The target is the large ribosomal subunit protein uL18 from Wolbachia, possibly just one domain of it. The site is a patch of helical surface with adjoining loops, and the binder is a 123-residue nanobody, numbered sequentially along its chain rather than by an antibody scheme.

Target: MRRLYNFLSNYERRKIRNRKKLNGNFRISLFKSNRHFYAQLIDDTKSITLTSASTLDPKIRDACKSKVNANSVRQVASLMAERLSGVKLDQQIIFDCGAYKYTGVISQFAEVLRNAGLRF

Starting nanobody: QVQLVESGGGLVQAGGSLRLSCAASGFTVSTRNMGWYRQAPGKEREFVAAILGNVDLTYYADSVKGRFTISRDNAKNTVYLQMNSLKPEDTAVYYCAVFRGLSFRNADAVAYWGQGTQVTVSS

In silico complex, binder last:
Amino acid sequence: MRRLYNFLSNYERRKIRNRKKLNGNFRISLFKSNRHFYAQLIDDTKSITLTSASTLDPKIRDACKSKVNANSVRQVASLMAERLSGVKLDQQIIFDCGAYKYTGVISQFAEVLRNAGLRF
Amino acid sequence: QVQLVESGGGLVQAGGSLRLSCAASGFTVSTRNMGWYRQAPGKEREFVAAILGNVDLTYYADSVKGRFTISRDNAKNTVYLQMNSLKPEDTAVYYCAVFRGLSFRNADAVAYWGQGTQVTVSS
Repeated sequence: MRRLYNFLSNYERRKIRNRKKLNGNFRISLFKSNRHFYAQLIDDTKSITLTSASTLDPKIRDACKSKVNANSVRQVASLMAERLSGVKLDQQIIFDCGAYKYTGVISQFAEVLRNAGLRF
Repeated sequence: QVQLVESGGGLVQAGGSLRLSCAASGFTVSTRNMGWYRQAPGKEREFVAAILGNVDLTYYADSVKGRFTISRDNAKNTVYLQMNSLKPEDTAVYYCAVFRGLSFRNADAVAYWGQGTQVTVSS
């Protein structure tokens, strides 16, 4: 870790340092393509997906119209919040935007979840 | 000290309407996820509706969607449940709840319960 850390960009070092500060076992993981947006809640200790939502979900697919924009991302966030409402959220949650910047649709998705009472 | 006081319950004919109120003290309703549970005789408490504190999102149990509406009045520090098209199976004690966070469909995640108000729907 120390030697690898020395070769990383400032962005990558900051990401590793921030993850080390949060001793959480749950992670919100995002994946974005040109047409679709995906979110998962992952239990890192068990290596399983606890729940997920995406623009491909039949409940919102027609409303999202195979586009990644503010409307479709808000649809995914609302559906994700509904599904999270049935999960026992008893561990620290890390919002893992990976290599994406925390702007645009990424920040819009995160803000809906944060305002819904998810702490990350 | 958190307190939740429900009111508006009573006896109503099938097809009728009631509005339940949950007056809160000790916190501001707009800052908390809140909602309603109900308990029919011989059954466990079940989720009815939630309203999220910092975002305009509401959620409902499938059995009440389209008939019930949850809302809040920040000036009165009160959450409401408007119940329309009532059916005999809606008969229950209705509890106002403050949720610890987003896990509002699990009764174990309720931080504070009200005392409950009886709703009886006759056929």

On the target, the site runs from helical Arg74 through Gly86 into the loop at Val87 to Leu89, and takes in a second stretch from Val112 to Leu118. All structures and binding effects here are model predictions, so experiments could tell a different story. Each design is compared with the parent sequence, meaning the best one up to that point.

## Design 1: Y59R

Y59R is predicted to bind far worse than the starting nanobody. In CDR2, Tyr59 hydrogen-bonds to the backbone of target Ser78 and rests against Glu82. Arginine might seem a natural partner for that glutamate, but no reliable complex emerges, perhaps because a flexible chain cannot stand in for a rigid ring and its hydroxyl.

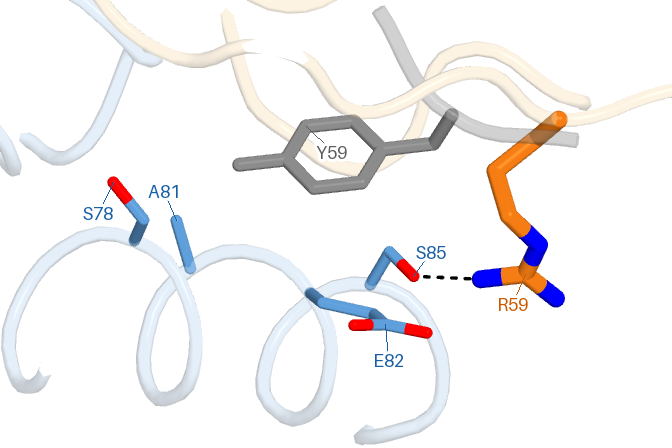
Y59R beside target Ser78, Ala81, Glu82 and Ser85, with the old side chain gray, the new one orange and target residues blue. Only one of the repeated predictions is pictured each time, with dashes for its possible hydrogen bonds; the text counts only contacts that most of the models share.

## Design 2: N33I + R105G

N33I + R105G comes out far behind in the prediction. Asn33 in CDR1 hydrogen-bonds to the backbone of target Ala116, while Arg105 in CDR3 forms a salt bridge with Glu82 and hydrogen-bonds to Ser85. Neither new residue has a polar side chain. The binder's placement becomes uncertain, and either replacement could be responsible.

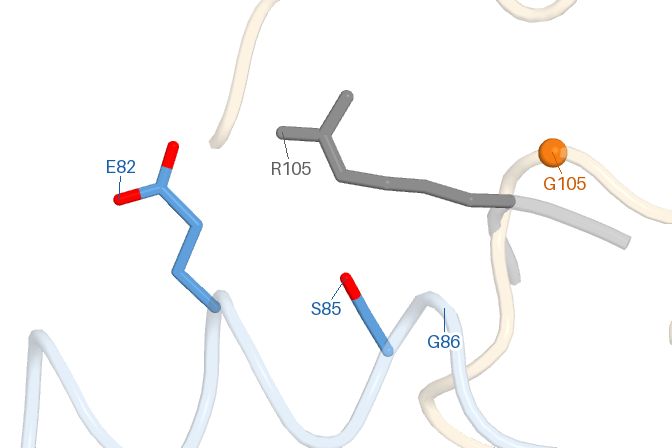
R105G, laid onto the parent's pose, near target Glu82, Ser85 and Gly86.

## Design 3: N54L + Y59V

N54L + Y59V is expected to be a weaker binder. Leu54 in CDR2 lies against target Asn115, as the asparagine did. Val59 still touches the target's Glu82 but loses the hydrogen bond to Ser78. That loss is a plausible cause, though the two replacements cannot be separated here.

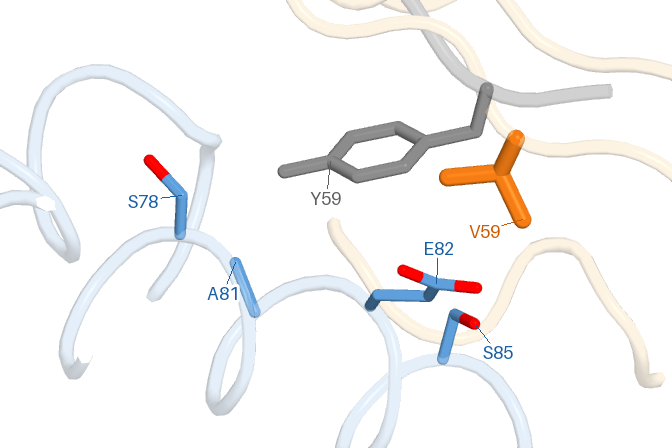
Y59V next to target Ser78, Ala81, Glu82 and Ser85.

## Design 4: L102F + F104Y

The pair L102F + F104Y is computed to be highly unfavorable. In CDR3, Leu102 nestles among target Ala81, Leu84, Ala116 and Leu118, and Phe104 lies on Ser85. With both enlarged, the model finds no convincing arrangement. A ring may crowd the hydrophobic pocket, but the new hydroxyl at 104 could also contribute.

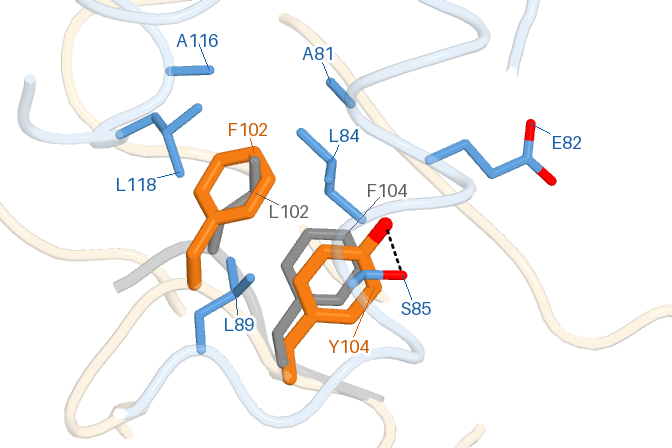
L102F + F104Y with target Ala81, Leu84, Ser85, Ala116 and Leu118.

## Design 5: R105N

R105N is predicted to impair binding severely. Asparagine is polar but short and neutral, so it cannot reproduce the salt bridge to target Glu82. No dependable pose remains, suggesting that the starting interface leans heavily on the binder's Arg105.

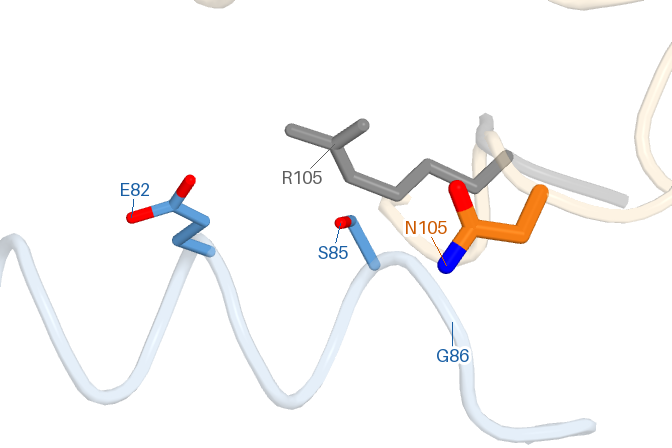
R105N, superimposed on the parent's pose, by target Glu82, Ser85 and Gly86.

## Design 6: Y59I

With Y59I, the nanobody is expected to be a much weaker binder. Isoleucine offers a greasy surface but no hydroxyl for the backbone of target Ser78, and the docking is unreliable. The contacts do not explain why it fares worse than the design containing the similar Val59.

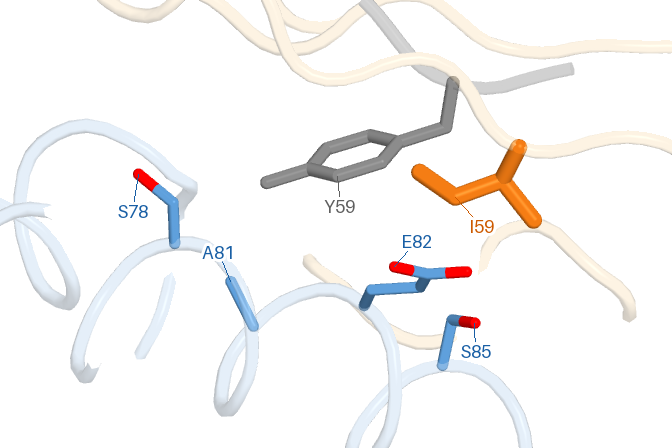
Y59I alongside target Ser78, Ala81, Glu82 and Ser85.

## Design 7: Y59E

Y59E lands far behind the parent sequence in the prediction. Glutamate cannot donate tyrosine's hydrogen bond, and it would put negative charge near target Glu82. No credible complex forms. Positive, negative and aliphatic substitutes have all fallen short, which points to a preference for tyrosine itself.

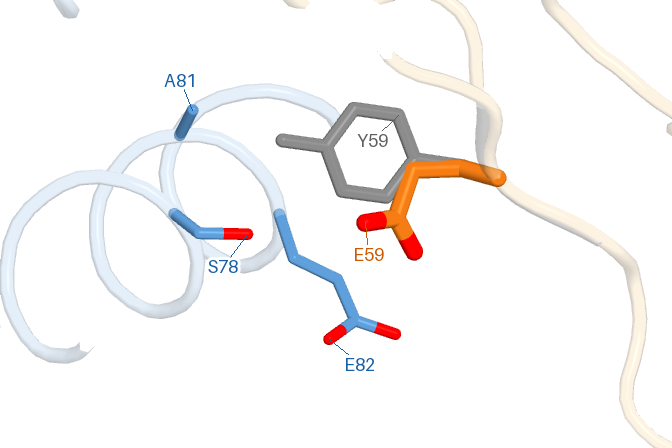
Y59E, overlaid on the parent's pose, near target Ser78, Ala81 and Glu82.

## Design 8: L102I

L102I is predicted to bind far better. Ile102 keeps leucine's contacts with target Ala81, Leu84, Ala116 and Leu118, and also reaches Gly117. The two side chains are isomers, so the gain probably comes from shape: branching closer to the backbone may fit the pocket more snugly or steady CDR3. This becomes the parent sequence.

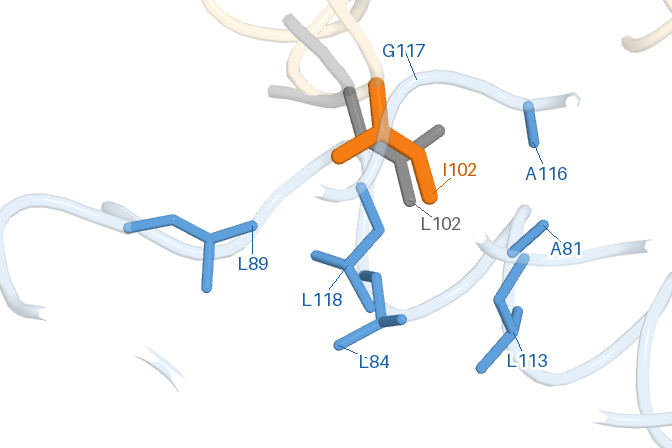
L102I among target Ala81, Leu84, Ala116, Gly117 and Leu118.

## Design 9: L57F

L57F is predicted to improve binding. Leu57 in CDR2 touches only target Ser78, whereas phenylalanine also spreads onto Arg74 and Val112. Elsewhere, the binder's Lys65 loses a salt bridge to target Glu82, and its Arg105 loses contact with Gly86. The ring's broader packing apparently outweighs those losses, and Phe57 is carried forward.

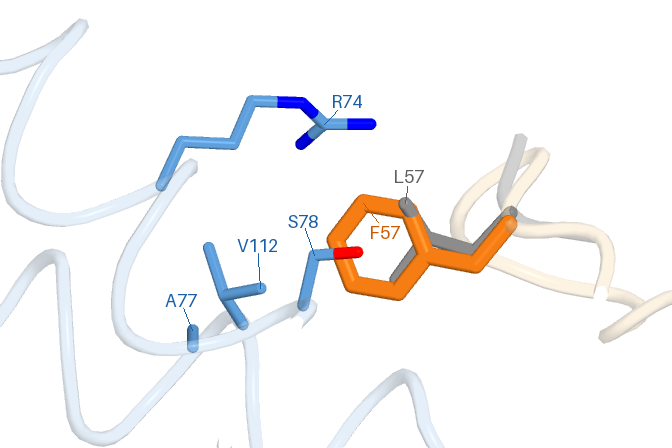
L57F with target Arg74, Ala77, Ser78 and Val112.

## Design 10: L52I

L52I is computed to be unfavorable. Leucine and isoleucine at this CDR2 position both sit against target Ala116, so the contacts leave the difference unexplained. The swap that helps at 102 evidently depends on its surroundings, and Leu52 stays.

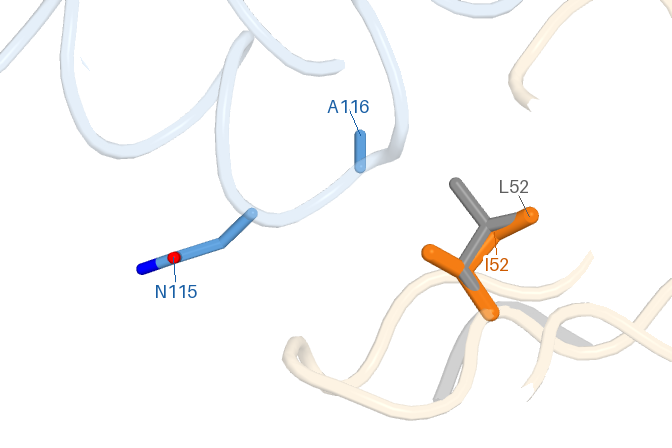
L52I beside target Asn115 and Ala116.

## Design 11: N33L

For N33L, the prediction is much worse binding. Leucine is about the size of asparagine but cannot hydrogen-bond to the backbone of target Ala116, and the model no longer settles on a pose. This single replacement suggests that the polar group matters, consistent with the earlier design containing Ile33.

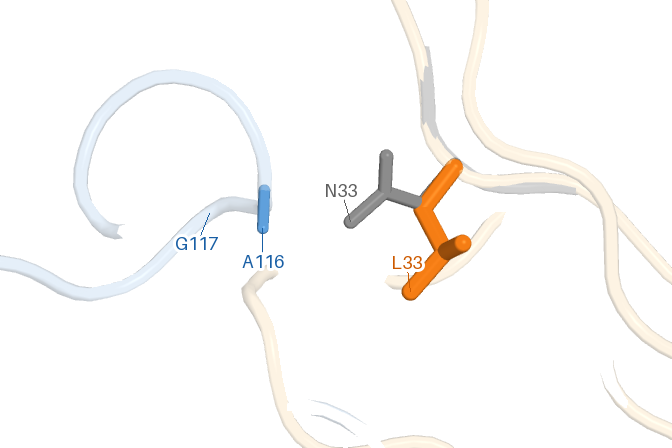
N33L, placed on the parent's pose, near target Ala116 and Gly117.

## Design 12: N106R + A109G

N106R + A109G comes out ahead in the prediction. Both lie in CDR3. In the parent sequence, Asn106 only grazes target Ser85, while Arg106 extends along Gly86, Val87 and Lys88, despite sharing that lysine's positive charge. Position 109 has no lasting target contact before or after.

The binder's Ile102 also gains a backbone hydrogen bond with target Gly117. Added packing and a more flexible loop could each help, so neither replacement gets sole credit. Both join the parent sequence.

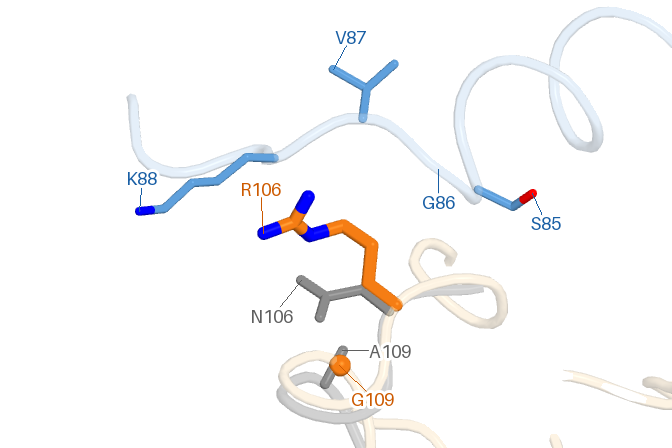
N106R + A109G, shown with target Ser85, Gly86, Val87 and Lys88.

## Design 13: R105N

On this parent sequence, R105N leaves predicted binding about the same. Asn105 keeps the backbone hydrogen bond and packing with target Ser85, but gives up the side-chain hydrogen bond and the Glu82 salt bridge. The same replacement was very costly in the starting nanobody, so the changes adopted since may hold the interface well enough to compensate. With no gain, Arg105 is retained.

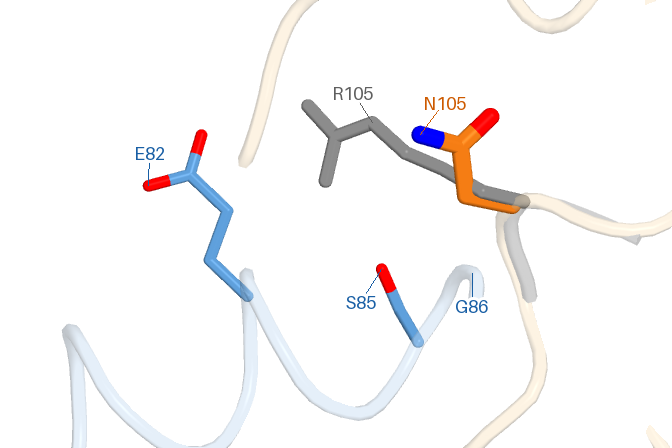
R105N next to target Glu82, Ser85 and Gly86.

## Design 14: I102R

I102R is expected to be a far weaker binder. Ile102 occupies the pocket lined by target Ala81, Leu84, Ala116 and Leu118, where a long, charged side chain would probably be both cramped and poorly solvated. The modelled complex loses any well-defined orientation.

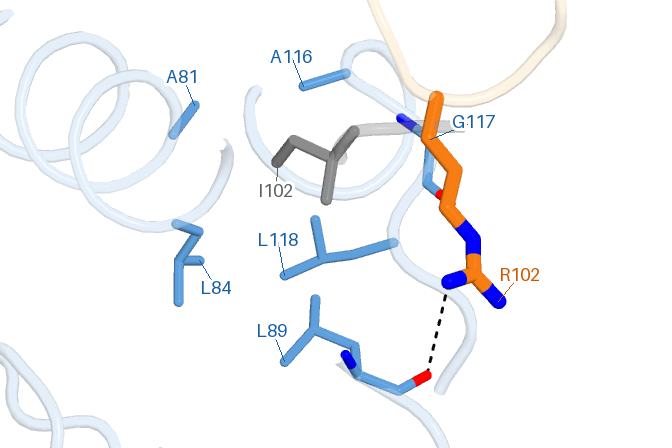
I102R amid target Ala81, Leu84, Ala116, Gly117 and Leu118.

## Design 15: R106F

R106F is predicted to bind worse. Phenylalanine covers the same target residues, Gly86, Val87 and Lys88, without the like-charge pairing. The binder even regains the Lys65 salt bridge to Glu82, a Ser103 hydrogen bond to Val87 and Arg105 packing on Gly86. These contacts do not account for the decline, though this loop may simply suit a flexible, polar side chain.

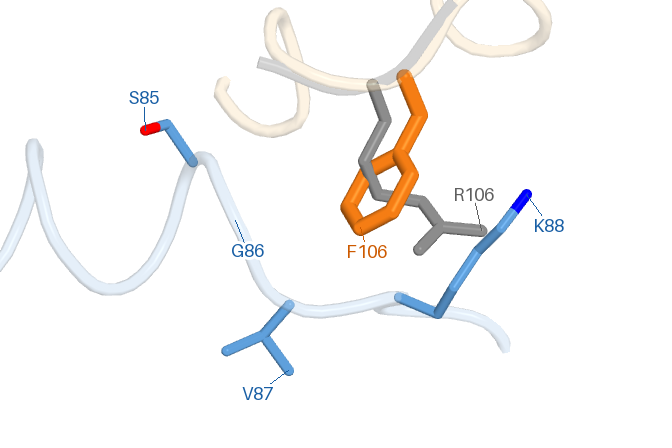
R106F by target Ser85, Gly86, Val87 and Lys88.

## Design 16: V55D

V55D is predicted to impair binding. Val55 in CDR2 presses against target Asn115 and Ala116, whereas aspartate only brushes Asn115. The binder's Phe57 also loses contact with target Arg74. A carboxylate likely prefers water to this uncharged patch, loosening the neighboring packing as well.

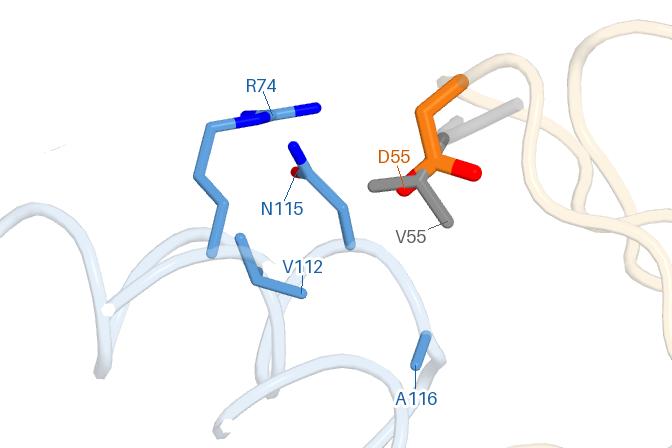
V55D with target Arg74, Val112, Asn115 and Ala116.

## The resulting nanobody

The best design overall comes from design 12 and carries L57F + L102I + N106R + A109G. It is predicted to bind far better than the starting nanobody, with a confidently modelled interface.

Final sequence: QVQLVESGGGLVQAGGSLRLSCAASGFTVSTRNMGWYRQAPGKEREFVAAILGNVDFTYYADSVKGRFTISRDNAKNTVYLQMNSLKPEDTAVYYCAVFRGISFRRADGVAYWGQGTQVTVSS

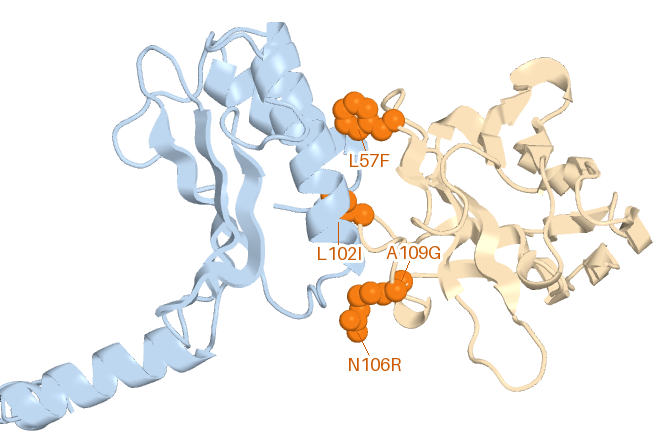
The whole final complex, with the target pale blue, the binder pale orange and side chains that differ from the start as orange spheres.

## What the target wants

The predictions favor a compact hydrophobic side chain at binder position 102, ideally isoleucine, in the pocket formed by target Ala81, Leu84, Ala116 and Leu118. Around it, they favor polar groups that meet the target backbone: Asn33 for Ala116 and Tyr59 for Ser78.

In CDR2, the preferred packing comes from Phe57 across target Arg74, Ser78 and Val112, with Leu52 and Val55 against Ala116. In CDR3, arginine is favored over phenylalanine at 106, and it arrived together with Gly109. Arg105, paired with target Glu82, is the safer choice, although asparagine is tolerated in the improved background.

The predictions argue against charge at binder positions 55, 59 and 102, aliphatic residues at 33 and 59, isoleucine at 52, and enlarging 102 and 104 together.